# Binder substitutions at a modelled DprA interface

The target was the bacterial DNA-processing protein DprA.

Target sequence: MNWRDLKENEEFPSFSIPETIGALNEYEKKHAPPKAYYSGNLDLLRRGGRVSVVGSRKPTSNGVKRAIIVSRRLVENGITVVSGLAEGIDTVAHQTALNYNGRTIAVLGTPLNKPYPKSNQELFERLADNQLVISQFPSYTPFQPKNFPIRNRTMALISHATIVIEASEKSGTVHQGWEALRLGRPLYLLENLVRERKLSWAEEMMKYGAQLLTQDNFDDLFYTIPSGIINDECYSDFAA

Starting binder sequence: DMELLFQRMKRFAQSFLARLKRRLRPEELEEFKRRAGQQRNFEQLFRFIREFLIGHGLDDVFQIFENWKEMMKPFV

Modelled complex:
Amino acid sequence: MNWRDLKENEEFPSFSIPETIGALNEYEKKHAPPKAYYSGNLDLLRRGGRVSVVGSRKPTSNGVKRAIIVSRRLVENGITVVSGLAEGIDTVAHQTALNYNGRTIAVLGTPLNKPYPKSNQELFERLADNQLVISQFPSYTPFQPKNFPIRNRTMALISHATIVIEASEKSGTVHQGWEALRLGRPLYLLENLVRERKLSWAEEMMKYGAQLLTQDNFDDLFYTIPSGIINDECYSDFAA
Amino acid sequence: DMELLFQRMKRFAQSFLARLKRRLRPEELEEFKRRAGQQRNFEQLFRFIREFLIGHGLDDVFQIFENWKEMMKPFV
Repeated sequence: MNWRDLKENEEFPSFSIPETIGALNEYEKKHAPPKAYYSGNLDLLRRGGRVSVVGSRKPTSNGVKRAIIVSRRLVENGITVVSGLAEGIDTVAHQTALNYNGRTIAVLGTPLNKPYPKSNQELFERLADNQLVISQFPSYTPFQPKNFPIRNRTMALISHATIVIEASEKSGTVHQGWEALRLGRPLYLLENLVRERKLSWAEEMMKYGAQLLTQDNFDDLFYTIPSGIINDECYSDFAA
Repeated sequence: DMELLFQRMKRFAQSFLARLKRRLRPEELEEFKRRAGQQRNFEQLFRFIREFLIGHGLDDVFQIFENWKEMMKPFV
């Protein structure tokens, strides 16, 4: 389906989240949003590894560099980069995936006919054409800030792991981090969030299973999630 | 529902495999994966995880499992 073929006010095609997202257990299926709308290649949700890369809307230059490095390494390992199309880290993650000929999914907190922010309209169009954009919100949904935390829960659900690059005390990223932990999924926090920034929520999440992501342990991530690489014998999924 | 909690704990245990890989010999890690996969319910899996981790000096990792379990109580 191509968004360019839709008439004004026509709804995007829909899909069933529980029936489309691969490898959901019964708890996840029961608590998933029942459907979402999309443009692009829905197969990105059906198979392969998916990792969220999320963080600040106003990153430092080091945050940008770290997001590029992380997203590039995910792409090089055949992993689809998931993010929320927000300013900052989300934009860098999507752009990096595109620049390295990888796969990326945007999960929007607004309807697909009103992508937000407006500064990402062009990025939205590139993803809608050649990658995947999804939203659980129908076109008639007004802009509501409360929908971004709801979107973050969906992003955690469709991702095999979540990586937080850079964030603040009040970042919406915190909601996604806790959801990943509740789902029993890997949550990685870049080392500086705990050691340099000393964010209280980051330190608390460590007690519940969050892990520091470092240059030395980056490849360990691929041991715990499905690879996009054919014949990945390192992955072991006794949970499925 | 205990079956749903069982499935979530299996997922959580799998999320620790990379951490365990750094602290166990390869044969110990494979034993963990094999035996964890043999457990048929929540109580069996939790008991196995406790005994295995404590038996290998990984009490700190087990504390994280216990914290996680307590966090899940309101959702059972």

All structures and binding effects described here, however plausible, were computed and not measured.

## Central helix 1 and the region around target Tyr208

In the first trial, the binder substitution F12S ranked far worse than the starting design. Phe12, in helix 1, had rested against target Gly184 and Gly209 and formed a backbone hydrogen bond with Gly184, whereas serine only grazed Gly184. Glycines leave the main chain exposed, and a broad ring probably covered this surface much better than a small polar group.

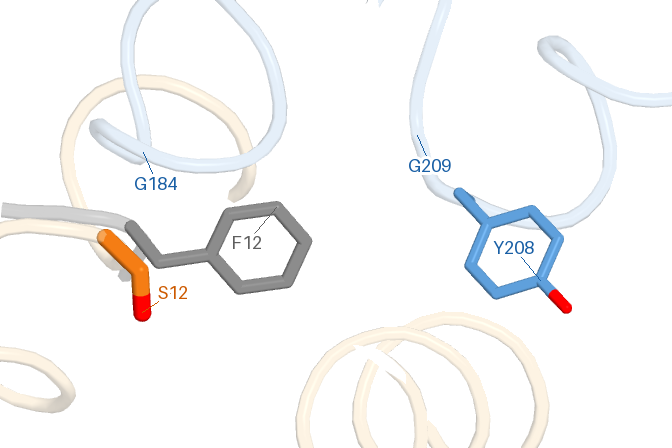
F12S near target Gly184, Tyr208 and Gly209, with the old side chain in gray, the new one in orange and target residues in blue. Only one of the repeated predictions is pictured each time, with dashes for its possible hydrogen bonds; the description keeps to bonds found in a majority of the models.

Predicted affinity increased with Q14N, and this variant became the working design. Binder Gln14 had hydrogen-bonded to the backbone of target Ser236 and lain along Asp237, Phe238 and Ala239 in the same loop. Asparagine retained only the Phe238 contact. The shorter amide may have fitted more easily beside the loop, but the contacts alone did not explain the gain.

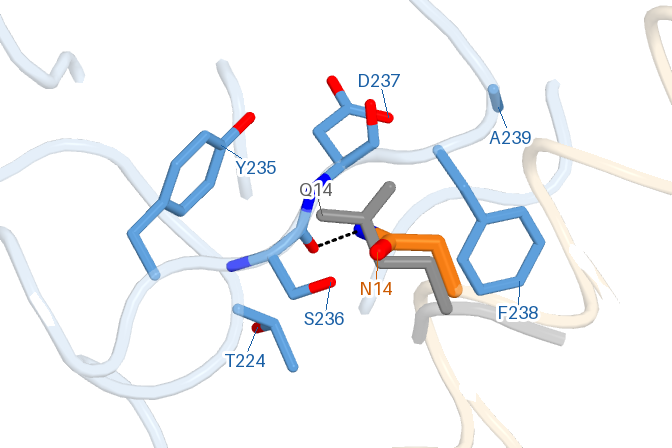
Q14N beside the target segment from Tyr235 to Ala239.

I64E, in binder helix 4, was strongly disfavored by the calculation. Ile64 had packed against target Tyr208, and the variant could not be placed reliably on the target. Glutamate is costly to remove from water, which plausibly made it a poor replacement for a hydrocarbon next to an aromatic ring.

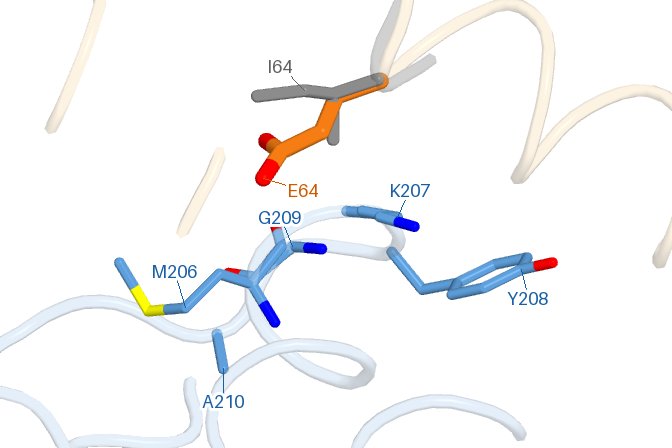
I64E overlaid on the earlier design's pose, near target Lys207, Tyr208 and Gly209.

The helix 1 substitution R19M was predicted to be neutral and was not retained. Arg19 had donated a hydrogen bond to the backbone of target Gly209 and leaned on target Gln211, which methionine scarcely reached. A new backbone hydrogen bond between binder Ser15 and target Gln211 may have offset the loss.

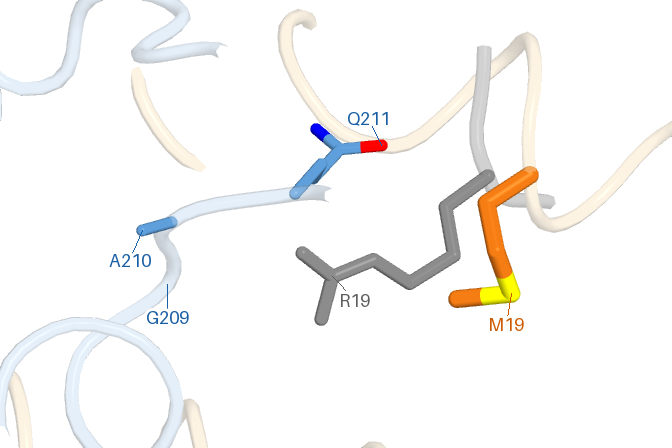
R19M with target Gly209, Ala210 and Gln211.

M71F left the ranking essentially unchanged, so methionine stayed in helix 4. Both side chains contacted target Trp178 and Tyr208, and phenylalanine also reached target Arg182. This largely aromatic patch appeared to accept either hydrophobic residue, with no evident reward for the extra contact.

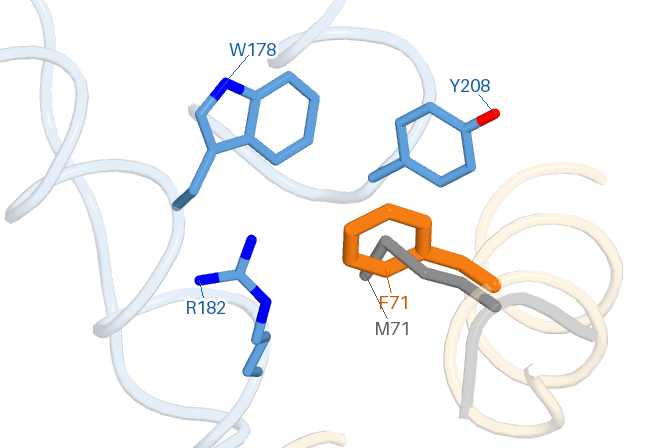
M71F among target Trp178, Arg182 and Tyr208.

## The two ends of helix 1

The modelled interface deteriorated sharply with K10R+L17M+R22K. In the working design, Lys10 touched target Ala239, and Leu17 lay against target Tyr223 and Phe238. Binder Arg22 formed a salt bridge with target Asp220 and a hydrogen bond to the backbone of target Asp216. Although each substitution preserved charge or hydrophobic character, no dependable binding arrangement emerged. Side-chain shape may have mattered, but the loss could not be assigned to any one position.

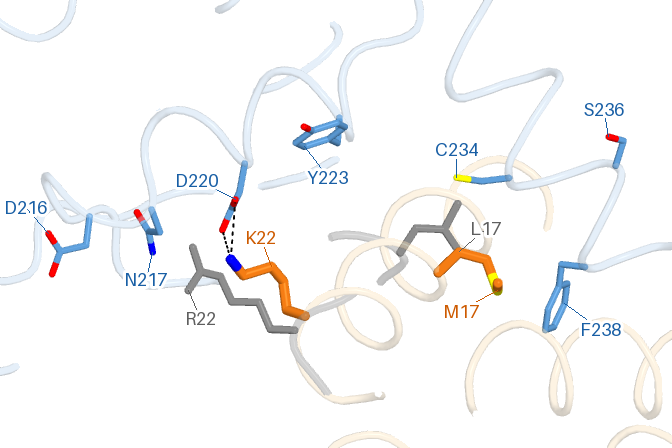
R22K and L17M near target Asp216, Asp220, Tyr223 and Phe238.

L4F was favored by the calculation and entered the working design. Leucine had contacted target Glu26 and Tyr27, while phenylalanine engaged Tyr27 alone. Nearby, binder Gln7 shifted from target Asn25 to Tyr27, and binder Arg8 from target Tyr27 to Leu183. Binder Phe12 also gained contact with target Tyr208. The benefit could have come from pairing aromatic rings or from these adjustments along the helix.

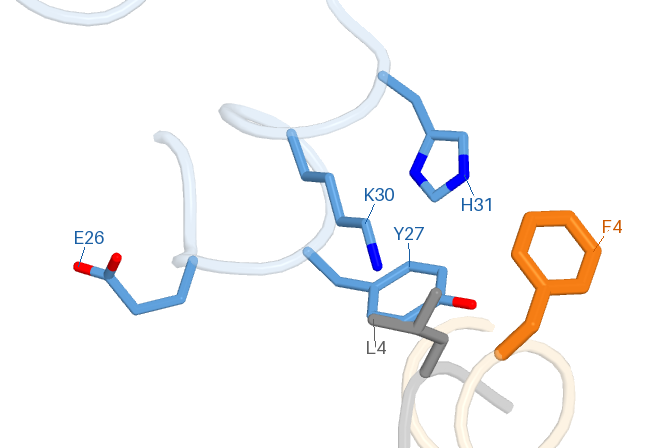
L4F beside target Glu26, Tyr27, Lys30 and His31.

With R8K, predicted affinity decreased. Binder Arg8 had hydrogen-bonded to the backbone of target Arg182 and packed against target Leu183, whereas lysine made only glancing contact with target Arg182 and Gly184. Because the charge was conserved, the position seemed to depend on a polar group correctly placed against the target backbone.

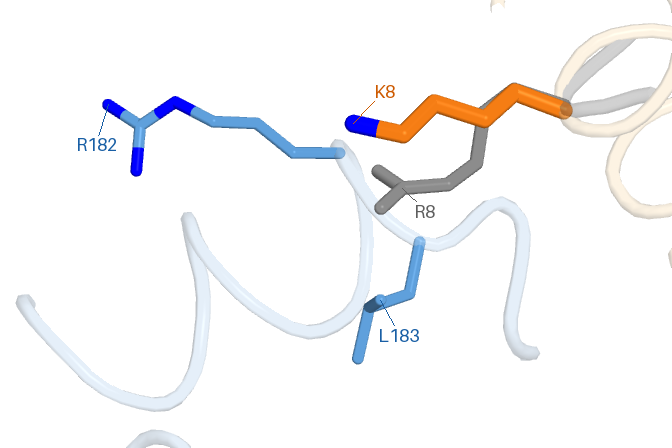
R8K next to target Arg182 and Leu183.

## Along target Lys207 to Gln211

N67W, in binder helix 4, was predicted to be highly deleterious. Asn67 had combined a hydrogen bond to the backbone of target Lys207 with packing against target Tyr208. The variant's position on the target was uncertain. A bulky indole probably could not reproduce the close approach of the small amide.

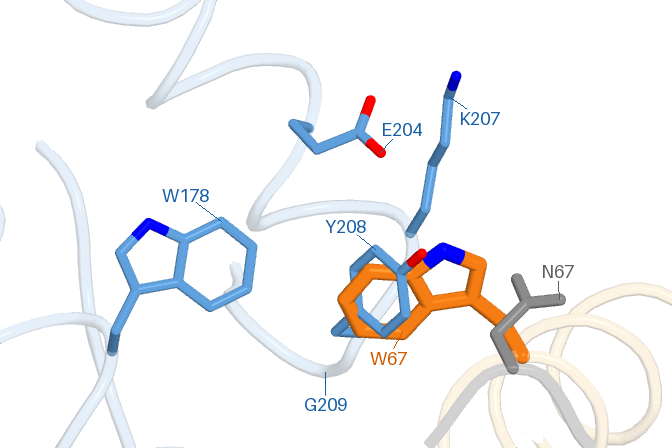
N67W superimposed on the earlier design's pose, with target Trp178, Lys207 and Tyr208.

The combination Q7Y+I64T+N67D ranked far below the working design and yielded no trustworthy model of the complex. Binder Gln7 had contacted target Tyr27, while binder Ile64 and Asn67 both met target Tyr208. Threonine offers less nonpolar surface than isoleucine, and aspartate cannot donate a hydrogen bond to a backbone carbonyl such as that of target Lys207. Either change, or the added bulk at position 7, could have been responsible.

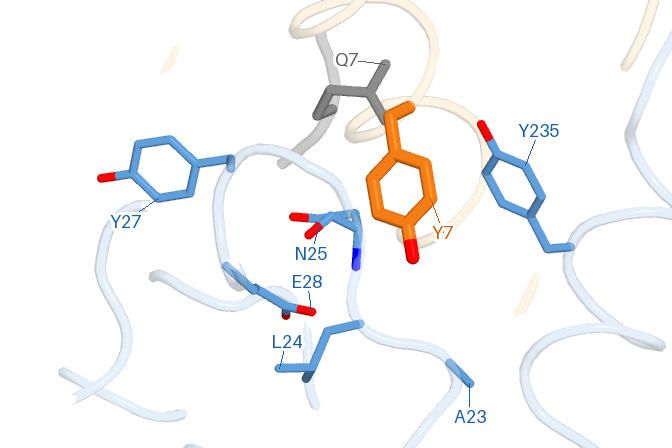
Q7Y near target Asn25, Tyr27 and Glu28.

R19Y made no appreciable difference to predicted affinity, and arginine was kept. Tyrosine lost the hydrogen bond to target Gly209 and only brushed target Gln211. Meanwhile, binder Ser15, Phe16 and Ile64 gained contacts with target Gln211, Gly209 and Lys207, respectively. Together with R19M, this suggested a tolerant position whose contacts other residues could make up for.

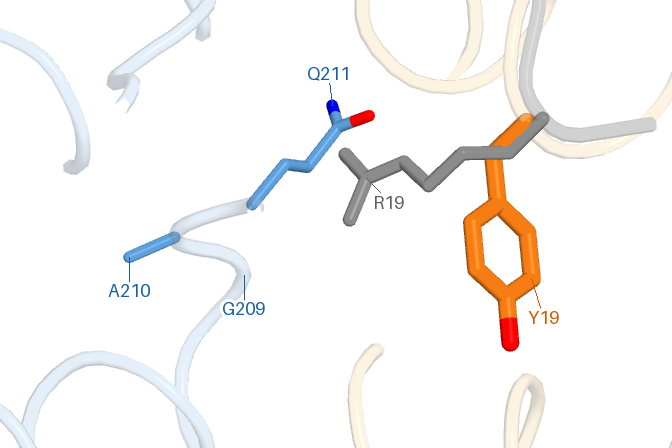
R19Y alongside target Gly209, Ala210 and Gln211.

## Around target Arg182 and Phe238

Predicted affinity decreased steeply with R11I. Binder Arg11 had formed salt bridges with target Glu28 and Asp237 and a hydrogen bond to the backbone of target Ala23. Isoleucine kept only the packing against target Gly184, and binder Asn14 also lost contacts with target Asp237 and Phe238. Arginine's polar network apparently outweighed any repulsion from nearby target Arg185.

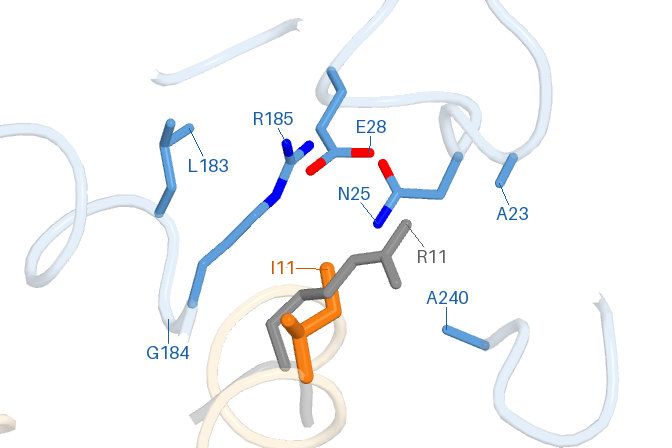
R11I with target Ala23, Glu28, Gly184 and Arg185.

The calculation strongly disfavored M72Y in binder helix 4. Tyrosine preserved methionine's packing against target Arg182 and added a hydrogen bond to its backbone, but binder Met71 and Phe75 both lost contact with that arginine. The rigid ring may have displaced its neighbours at a cost the new bond could not repay, although these shifts only partly explained so large a loss.

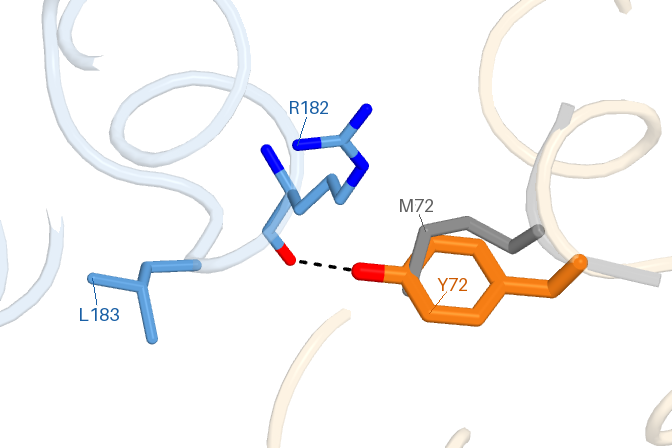
M72Y beside target Arg182 and Leu183.

A13E caused a large deterioration of the modelled interface. Ala13, in binder helix 1, had sat against target Phe238, whereas glutamate found no stable partner. Binder Lys10 and Arg11 lost contact with target Ala239, and Arg11 lost its salt bridge to target Asp237. A methyl group probably let this target loop lie close, while a longer, acidic side chain pushed it away.

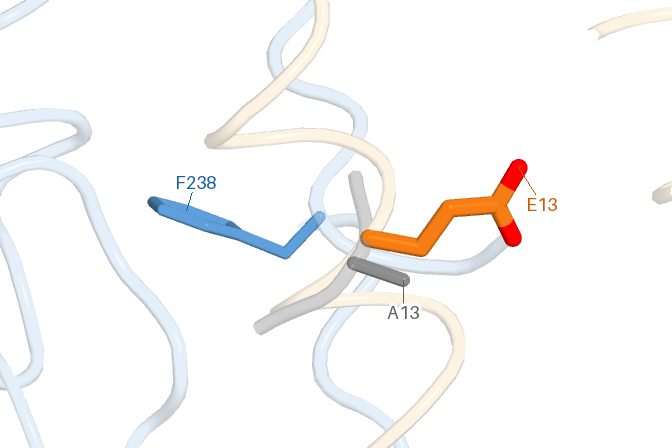
A13E next to target Phe238.

## Polar and aromatic contacts along helix 1

F4L+R8Q+F16Q was predicted to be beneficial, and the variant became the working design. The restored Leu4 again contacted target Glu26 and Tyr27. Binder Gln8 kept the hydrogen bond to the backbone of target Arg182, added others to target Asn25 and the Leu183 backbone, and packed against target Tyr27. Binder Gln16 hydrogen-bonded to the backbone of target Gly209, which Phe16 had hardly touched.

Amides can both donate and accept hydrogen bonds, which suits exposed loops. Since leucine had earlier ranked below phenylalanine at position 4, the glutamines were a plausible source of the gain. Neither was tested alone, however, and the preference at position 4 may have changed with its neighbours.

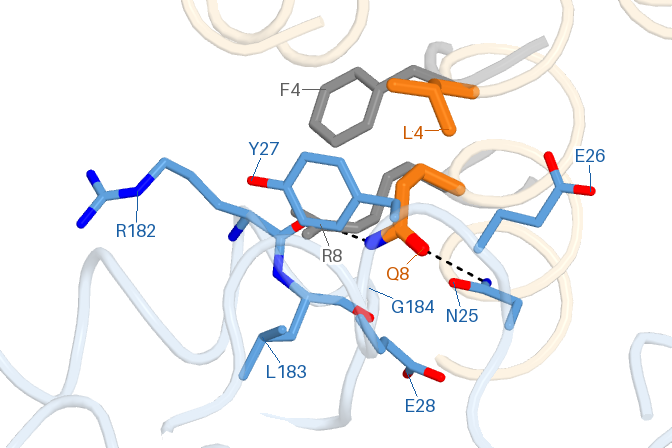
R8Q and F4L near target Asn25, Glu26, Tyr27, Arg182 and Leu183.

R22T ranked about level with the working design and was not carried forward. Threonine made only marginal contact with target Asp220, giving up arginine's salt bridge to it and the hydrogen bond to the backbone of target Asp216. Those interactions seemed to contribute little, perhaps because water competed for them at this end of the helix.

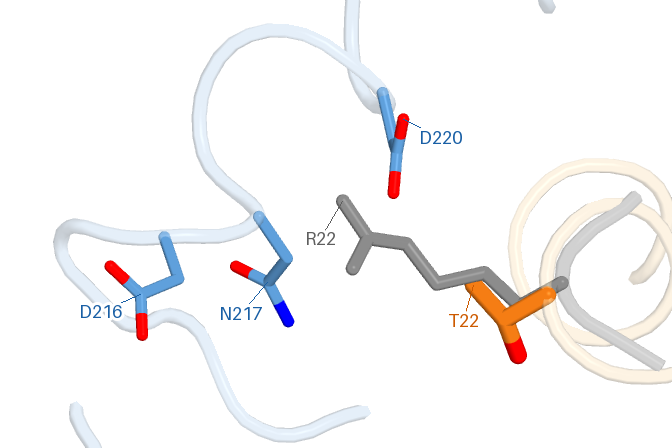
R22T with target Asp216, Asn217 and Asp220.

F12I was predicted to be deleterious. Binder Phe12 had spanned target Gly184, Tyr208 and Gly209, but isoleucine reached only Gly184, and binder Gln8 lost its hydrogen bond to target Arg182. Taken with F12S, this suggested that hydrophobicity alone was insufficient and that the ring's reach and flat shape mattered.

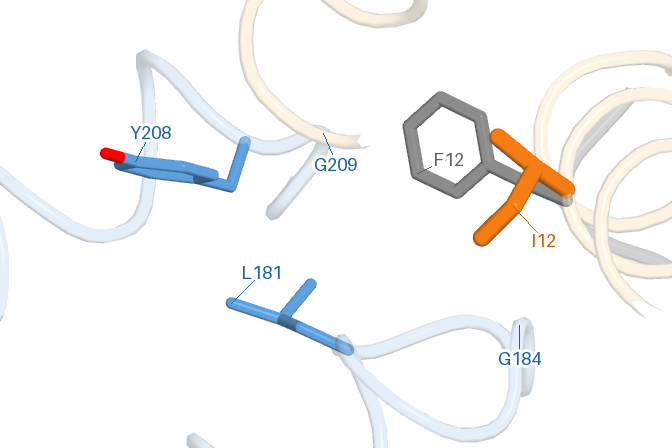
F12I among target Leu181, Gly184, Tyr208 and Gly209.

## The interface as a whole

The best design was the one produced by F4L+R8Q+F16Q. It differed from the starting design by R8Q+Q14N+F16Q, ranked far better than it, and had a confidently predicted interface.

Final binder sequence: DMELLFQQMKRFANSQLARLKRRLRPEELEEFKRRAGQQRNFEQLFRFIREFLIGHGLDDVFQIFENWKEMMKPFV

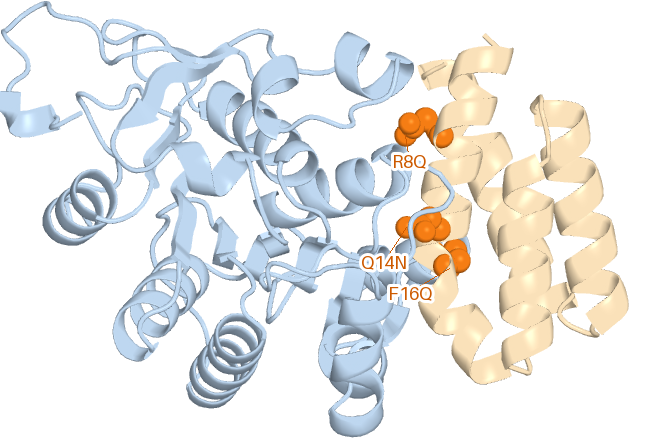
The whole final complex, with the target in pale blue, the binder in pale orange and side chains that differ from the start as orange spheres.

The predictions favored a binder whose helix 1 carried arginine at position 11 to pair with target Glu28, phenylalanine at 12 to span target Gly184 and Gly209, and a small nonpolar residue at 13 against target Phe238. Around this core they favored neutral amides: asparagine at 14 and, as a set with Leu4, glutamines at 8 and 16 facing the target backbone. In binder helix 4, they favored hydrophobic Ile64 and compact, hydrogen-bonding Asn67 beside target Tyr208, with flexible Met72 against target Arg182.

Binder positions 19, 22 and 71 tolerated the single substitutions tried. The calculation disfavored acidic residues at 13 and 64, bulky rings at 67 and 72, smaller side chains at 12, a nonpolar replacement at 11 and lysine at 8. Preserving a charge or adding a contact was not enough to raise predicted affinity, which appeared to depend on how each side chain fitted both the target and its own neighbours.